Side-chain replacements in a nanobody against a DUF2007 protein

The starting design is a 113-residue nanobody that sits against a largely helical surface of its target, a DUF2007 domain-containing protein from Aurantimonadaceae. All structures and changes in binding described here are computational predictions, not experimental observations.

Target: MKELMRSNDAVLISFVGALLNDADIAHFIADQHMSILDGSIGVLPRRIMVDPDEIEKARRLMRESALGHELTTESR

Starting design: DVQLVESGGGLVQPGGSLRLSCAASESISNFNYMAWYRQGPGEQRELVAVIALSGITAYADSVKGRFTISRDNAKNMVYLLMSNLRPEDTAVYYCNREGKEPWGQGTQVTVSS

Here is the predicted structure of the unmutated complex.
């Protein structure tokens, strides 16, 4: 699974999830509290994870939906 | 530039209802999504509801079941029907397209007993 985006905005996560469902793109929302090993402040951002084989399709969908600025940045 | 004008705010008692309206200066069918945001005193603006061109919607958990976003493409209007209002819903409400500038003036909603 590859990370499509992450956000603390639950509305945005839900919206993108609905867009992905409409386009028949399988995804998983990783939305749980993680370990407290680093003294976390309680809640980590939710992440939308997509199959590596569909990640470019999902990124294209987000760009075409005016959501390209929400995509997780990758190294060159 | 698109201009967005919000209206329909006011003072209402807890449990009350309001319908907010947003008039756009151009066809809202030109945008991939429209949204309502709100900003409480001393707080950052937060996304409350969103509606895509396709009709797909999403809502903040704090307003699910109480708020309904809708659109009327023929009238270039977006609406937010708010029911069972609570004091924590007090904020300036903004209509926006795609999270982009410009922002309107907003409309004040005050829920007070």
């Amino acid at each position: 699974m590859k990370e499509l985006m992450r956000s603390n905005d639950a509305v945005l996560i839900s919206f993108v999830g609905a867009l992905l469902n409409d386009a028949d793109i399988a995804h998983f929302i990783a939305d749980q509290h993680m370990s407290i090993l680093d003294g976390s402040i309680g809640v980590l951002p939710r992440r939308i994870m997509v199959d590596p084989d569909e990640i470019e399709k999902a990124r294209r969908l987000m760009r075409e939906s005016a959501l390209g600025h929400e995509l997780t940045t990758e190294s060159r | 530039d698109v201009q967005l004008v919000e209206s329909g705010g006011g003072l209402v008692q807890p449990g009350g209802s309001l319908r907010l309206s947003c008039a756009a200066s151009e066809s809202i069918s030109n945008f991939n999504y429209m949204a309502w945001y709100r900003q409480g005193p001393g707080e950052q603006r937060e996304l409350v509801a969103v509606i895509a061109l396709s009709g797909i919607t999403a809502y903040a958990d704090s307003v699910k079941g109480r708020f309904t976003i809708s659109r009327d493409n023929a009238k270039n209007m977006v609406y937010l029907l708010m029911s069972n209002l609570r004091p924590e819903d007090t904020a300036v409400y903004y209509c926006n397209r795609e999270g982009k500038e410009p922002w309107g003036q907003g409309t004040q909603v005050t829920v007070s007993s």

Residues are numbered sequentially along each chain, not by an antibody convention. The nanobody's Y33 in CDR1 and V50, A52, I56 and A58 in CDR2 gather around target F15, while framework residue L47 rests on target D9 and V11. Nanobody N32, Y33 and E98 meet a second stretch of the target, from S65 to L67. Each mutant carries replacements in the nanobody and is compared with its parent, the best design up to that point.

1. With I56T, the modelled interface deteriorates. The isoleucine lies against target F15, A18, L19 and D22. Threonine still touches F15, A18 and L19 and forms a hydrogen bond to D22, but that bond apparently does not repay the loss of nonpolar surface on a mostly hydrophobic patch.

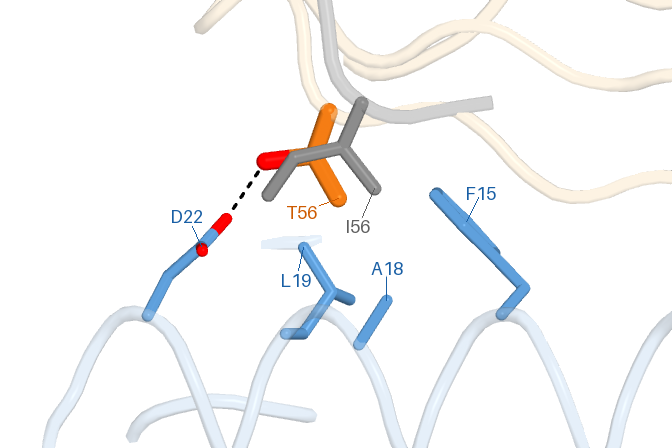
I56T beside target F15, A18, L19 and D22, with the old side chain gray, the new one orange and target residues blue. Here and below, any dashes link polar atoms that lie close in one sampled model; the text goes by what most predictions agree on, which may be fewer bonds.

2. S29L and N32S together improve the modelled interface, and this mutant becomes the parent. In CDR1, asparagine 32 rests on target S65 and A66; the shorter serine keeps S65, leaves A66 and hydrogen-bonds to the backbone of target E64. Position 29 makes no lasting contact before or after. The new bond is a plausible cause, although neither replacement is tested alone.

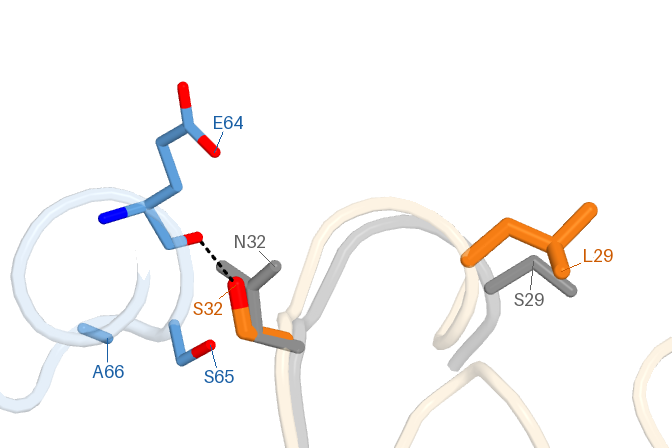
N32S and S29L, with target E64, S65 and A66.

3. Combining S32K with I56R makes the modelled interface deteriorate sharply. The mutant cannot be placed reliably on the target, so its contacts are unknown. Long, positive side chains displace both the serine bonded to target E64 and the isoleucine beside target F15 and L19, and this pair alone cannot show which matters more.

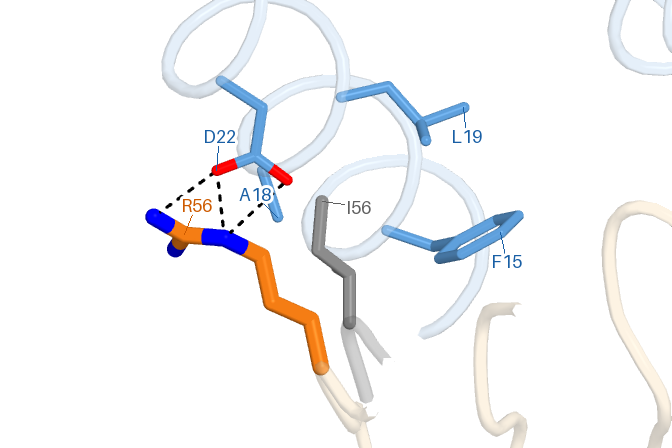
I56R, with target F15, A18, L19 and D22.

4. Y33N causes a large deterioration of the modelled interface. The parent's tyrosine lies against target F15 and L67, linking the two stretches of the site. With asparagine, no dependable binding arrangement emerges, probably because a small polar amide cannot cover these hydrophobic side chains as a ring does.

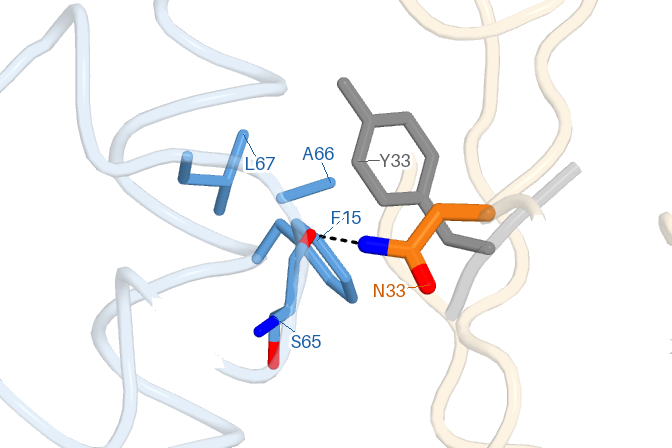
Y33N, with target F15, S65, A66 and L67.

5. When A58W accompanies E98R, the modelled interface deteriorates greatly. Alanine 58 fits against target S14 and F15, and glutamate 98, in CDR3, touches target A66. The mutant's position is uncertain. Tryptophan may crowd the target helix, the charge reversal may be unfavorable, or both.

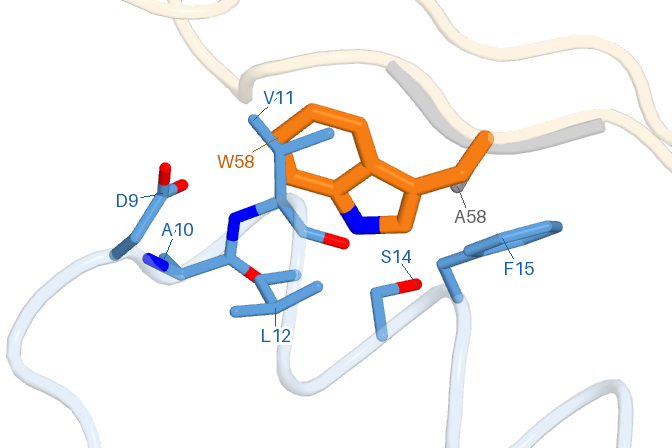
A58W laid onto the parent's pose, with target D9, A10, V11, L12, S14 and F15.

6. Y33V with I56T also brings a steep deterioration, leaving the modelled interface poorly defined. Both original side chains touch target F15. Threonine 56 is already unfavorable by itself, and valine 33, though hydrophobic, is probably too short to span target F15 and L67.

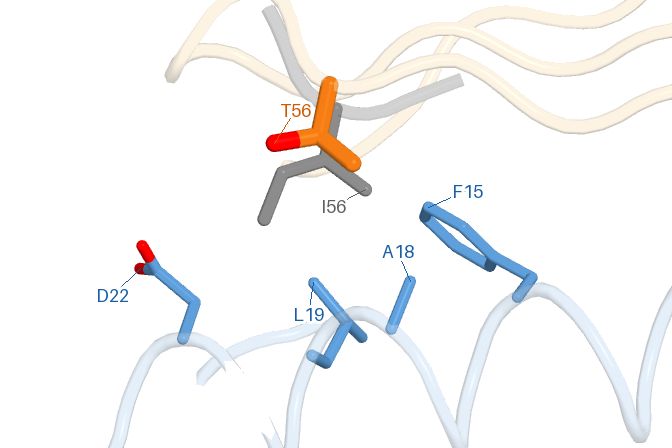
I56T laid onto the parent's pose, with target F15, A18, L19 and D22.

7. S32K alone leaves the modelled interface essentially unchanged. Lysine gives up the hydrogen bond to target E64 but lies along S65 and A66, and nanobody Y33 regains contact with target A66. These changes seem to balance, which casts suspicion on I56R in mutant 3. The parent keeps serine.

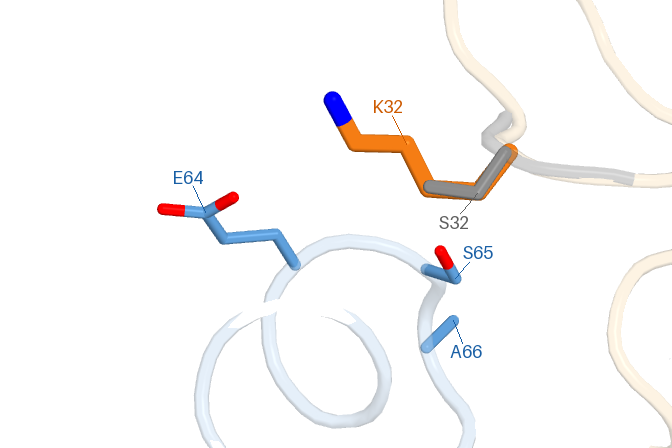
S32K, with target E64, S65 and A66.

8. On pairing S32T with E98K, the modelled interface deteriorates severely. No trustworthy contacts can be assigned. Threonine retains a hydroxyl like that of the serine beside target E64, and this position tolerates even lysine, so the charge reversal next to target A66 is the likelier cause. An awkward fit of the branched threonine remains possible.

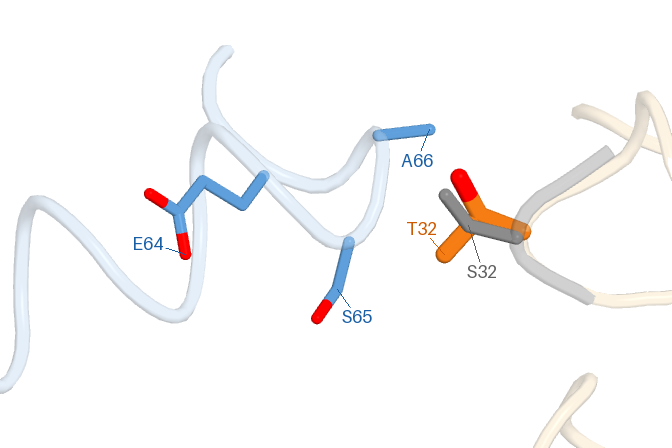
S32T laid onto the parent's pose, with target E64, S65 and A66.

9. A52S and A58K jointly produce a large deterioration in the modelled interface. Both alanines touch target F15, and alanine 58 also meets target S14. The mutant has no reliable placement. Added polarity and bulk may suit the edge of the phenyl ring poorly, but the two effects cannot be separated.

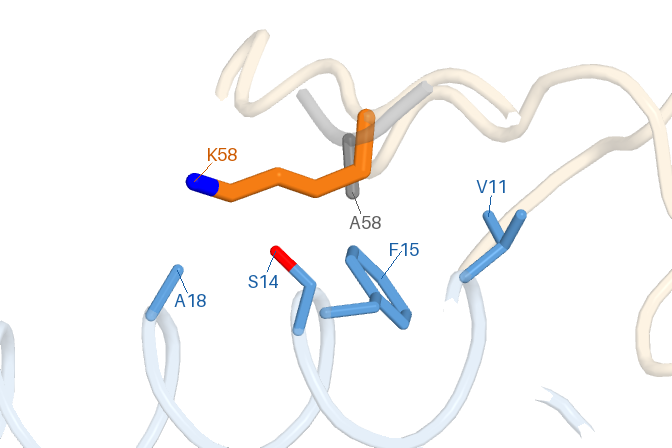
A58K, with target V11, S14, F15 and A18.

10. With I56R by itself, the modelled interface deteriorates sharply. Arginine could in principle pair with target D22, yet no convincing complex results. The isoleucine's nonpolar fit against target F15, A18 and L19 appears to matter more, and this replacement suffices to account for mutant 3.

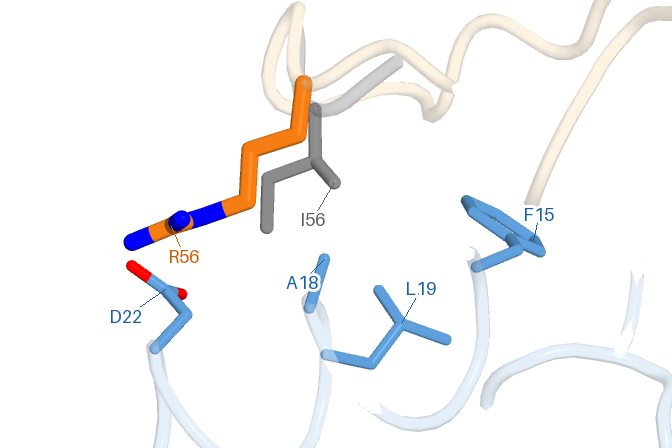
I56R laid onto the parent's pose, with target F15, A18, L19 and D22.

11. V50P improves the modelled interface and is carried forward in the new parent. Valine touches only target F15, whereas proline reaches both V11 and F15, and nanobody L47 gains contact with target L12. The compact, nonpolar ring may let this face of the nanobody settle more closely on the hydrophobic start of the helix.

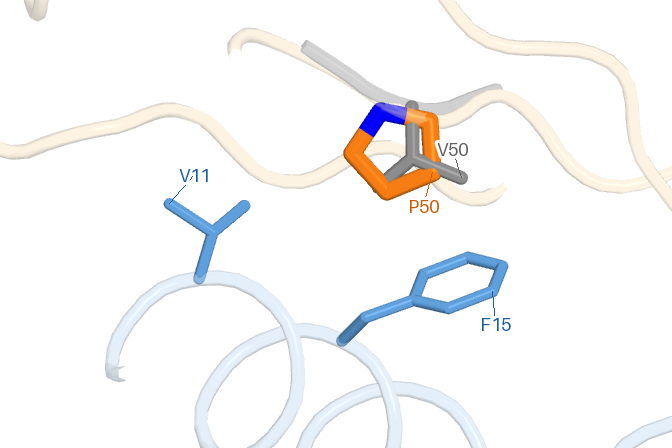
V50P, with target V11 and F15.

12. I56V combined with E98R makes the modelled interface deteriorate greatly. The parent's contacts, from position 56 to the target helix and from position 98 to target A66, give way to an uncertain arrangement. Valine is a conservative replacement, so the charge reversal is the stronger suspect.

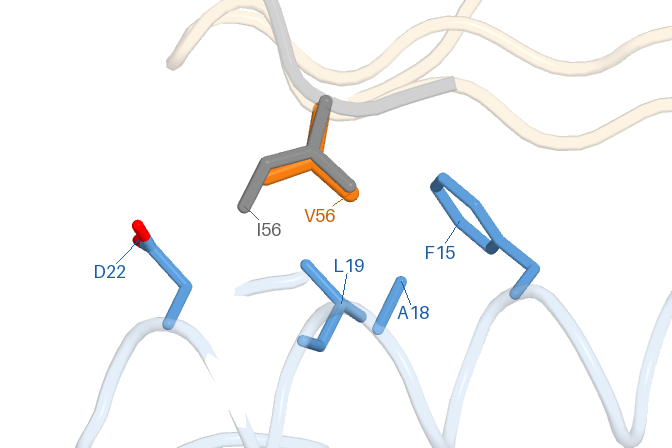
I56V, with target F15, A18, L19 and D22.

13. With I56V alone, the modelled interface holds about level. Valine preserves the contacts with target F15, A18, L19 and D22, which points to E98R as the main liability in mutant 12. Valine also resembles threonine in shape, suggesting that polarity, more than size, explains mutant 1. The parent retains isoleucine.

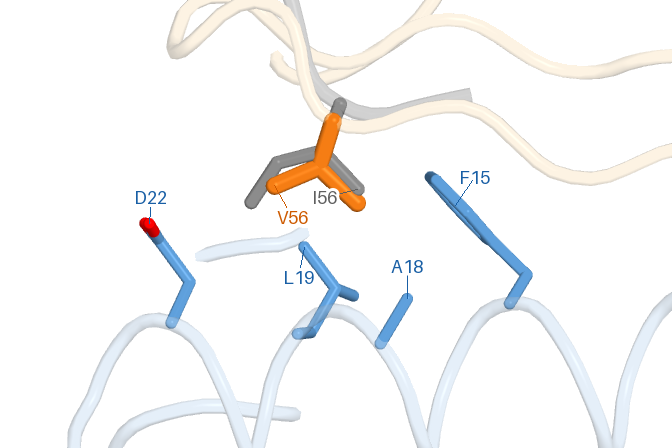
I56V, with target F15, A18, L19 and D22.

14. S32R plus I56E leads to a severe deterioration of the modelled interface. The new contacts cannot be established. Arginine removes the serine bonded to target E64, a loss tolerated with lysine. Glutamate seems more troublesome, since it would put a negative charge on the hydrophobic patch and near target D22, but it is not tested alone.

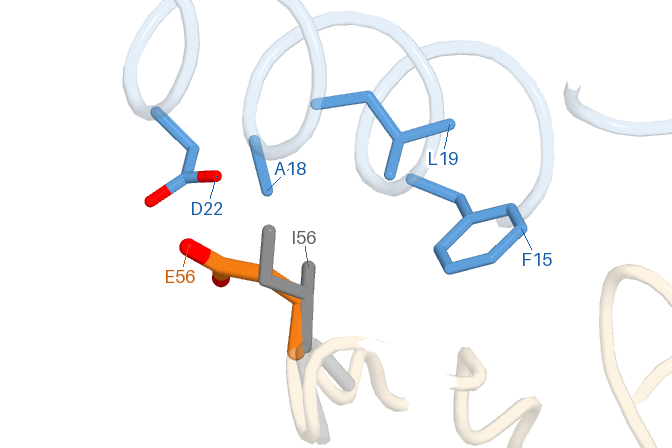
I56E laid onto the parent's pose, with target F15, A18, L19 and D22.

15. Under P50V and Y59V, the modelled interface deteriorates. Restoring valine 50 keeps the contact with target F15 but loses V11, undoing a gain of mutant 11. Position 59, in CDR2, only grazes target V11 with either side chain. Losing proline could explain the result, though Y59V may contribute.

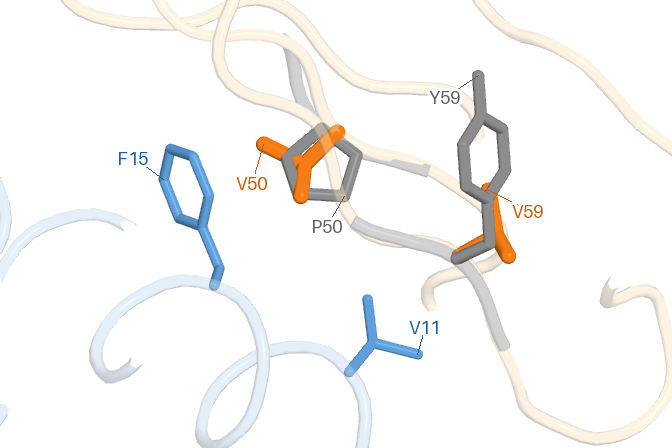
P50V and Y59V, with target V11 and F15.

16. Y59W makes the modelled interface deteriorate steeply. Tryptophan, like tyrosine, merely brushes target V11, so the contacts do not explain the result. A residue at the margin of an interface is not necessarily free to vary.

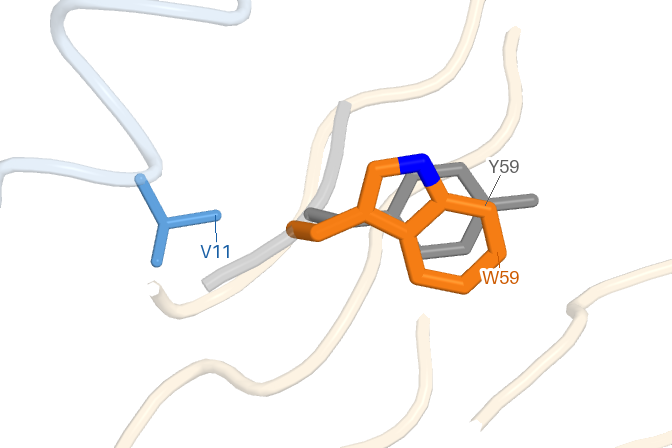
Y59W, with target V11.

17. S32K, now made in the parent carrying P50, leaves the modelled interface much as it is. Lysine again trades the hydrogen bond to target E64 for contact with A66 while staying against S65. The two arrangements appear comparable in both backgrounds, and serine stays.

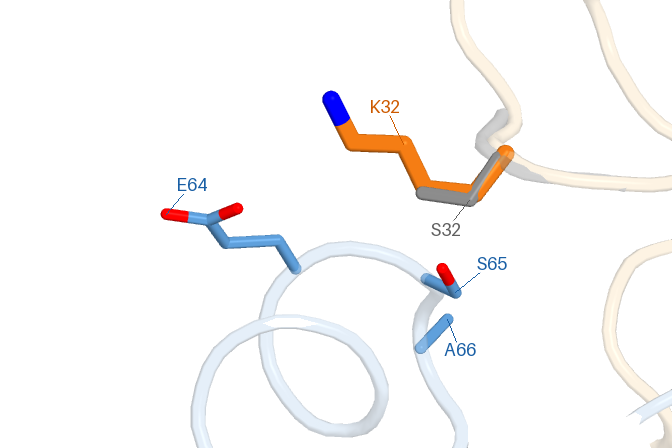
S32K, with target E64, S65 and A66.

18. With P50Y and Y59Q, the modelled interface deteriorates greatly, and the nanobody's placement becomes unclear. Tyrosine may be too large for the space proline fills against target V11 and F15. Glutamine also removes an aromatic ring from position 59, which is sensitive despite its slight contact with target V11, so either could be responsible.

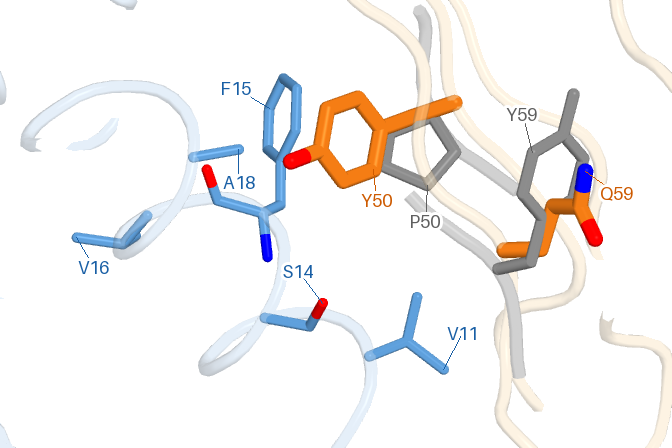
P50Y and Y59Q laid onto the parent's pose, with target V11, S14, F15, V16 and A18.

19. P50W together with I56M yields a large deterioration of the modelled interface. Both new side chains are hydrophobic, yet no well-defined complex is predicted. Tryptophan may overfill the space by target V11 and F15, while flexible methionine may fit target A18 and L19 less well than a branched residue. Their separate effects are unknown.

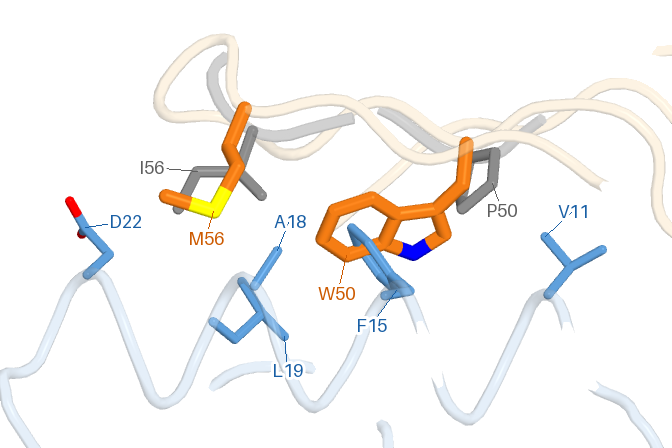
I56M and P50W laid onto the parent's pose, with target V11, F15, A18, L19 and D22.

The best design is mutant 11, which carries S29L, N32S and V50P. Its modelled interface is greatly improved over the start and is predicted with moderate confidence.

Final design: DVQLVESGGGLVQPGGSLRLSCAASESILNFSYMAWYRQGPGEQRELVAPIALSGITAYADSVKGRFTISRDNAKNMVYLLMSNLRPEDTAVYYCNREGKEPWGQGTQVTVSS

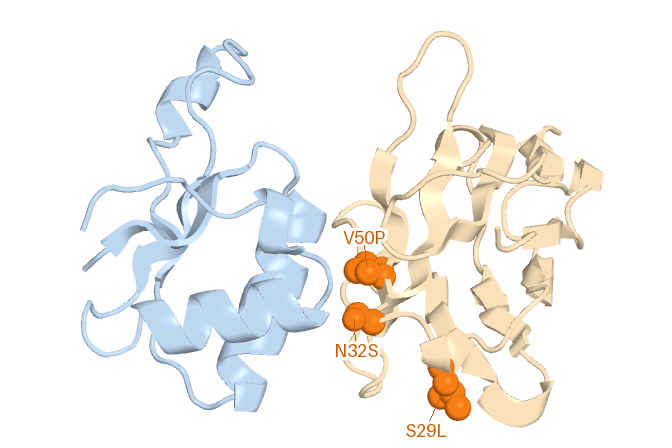
The final complex, with the target pale blue, the nanobody pale orange and side chains that differ from the start as orange spheres.

Against this target, the predictions favor a close, nonpolar enclosure of target F15. The nanobody supplies it with aromatic Y33, which also reaches target L67; compact P50, which also meets target V11; and a branched hydrophobic residue, isoleucine or valine, at 56. Alanines at 52 and 58 and leucine at 47 complete this surface, although the alanines are changed only in double mutants and the leucine is never varied. Beside target E64 to A66, nanobody position 32 accepts either a hydrogen-bonding serine or a longer lysine.

The predictions disfavor threonine or arginine at nanobody position 56, asparagine in place of the ring at 33, and tryptophan at 59. On the less direct evidence of paired replacements, they also argue against glutamate at 56, large aromatics at 50 and bulky or charged residues at 58, and they favor keeping glutamate over a positive residue at 98.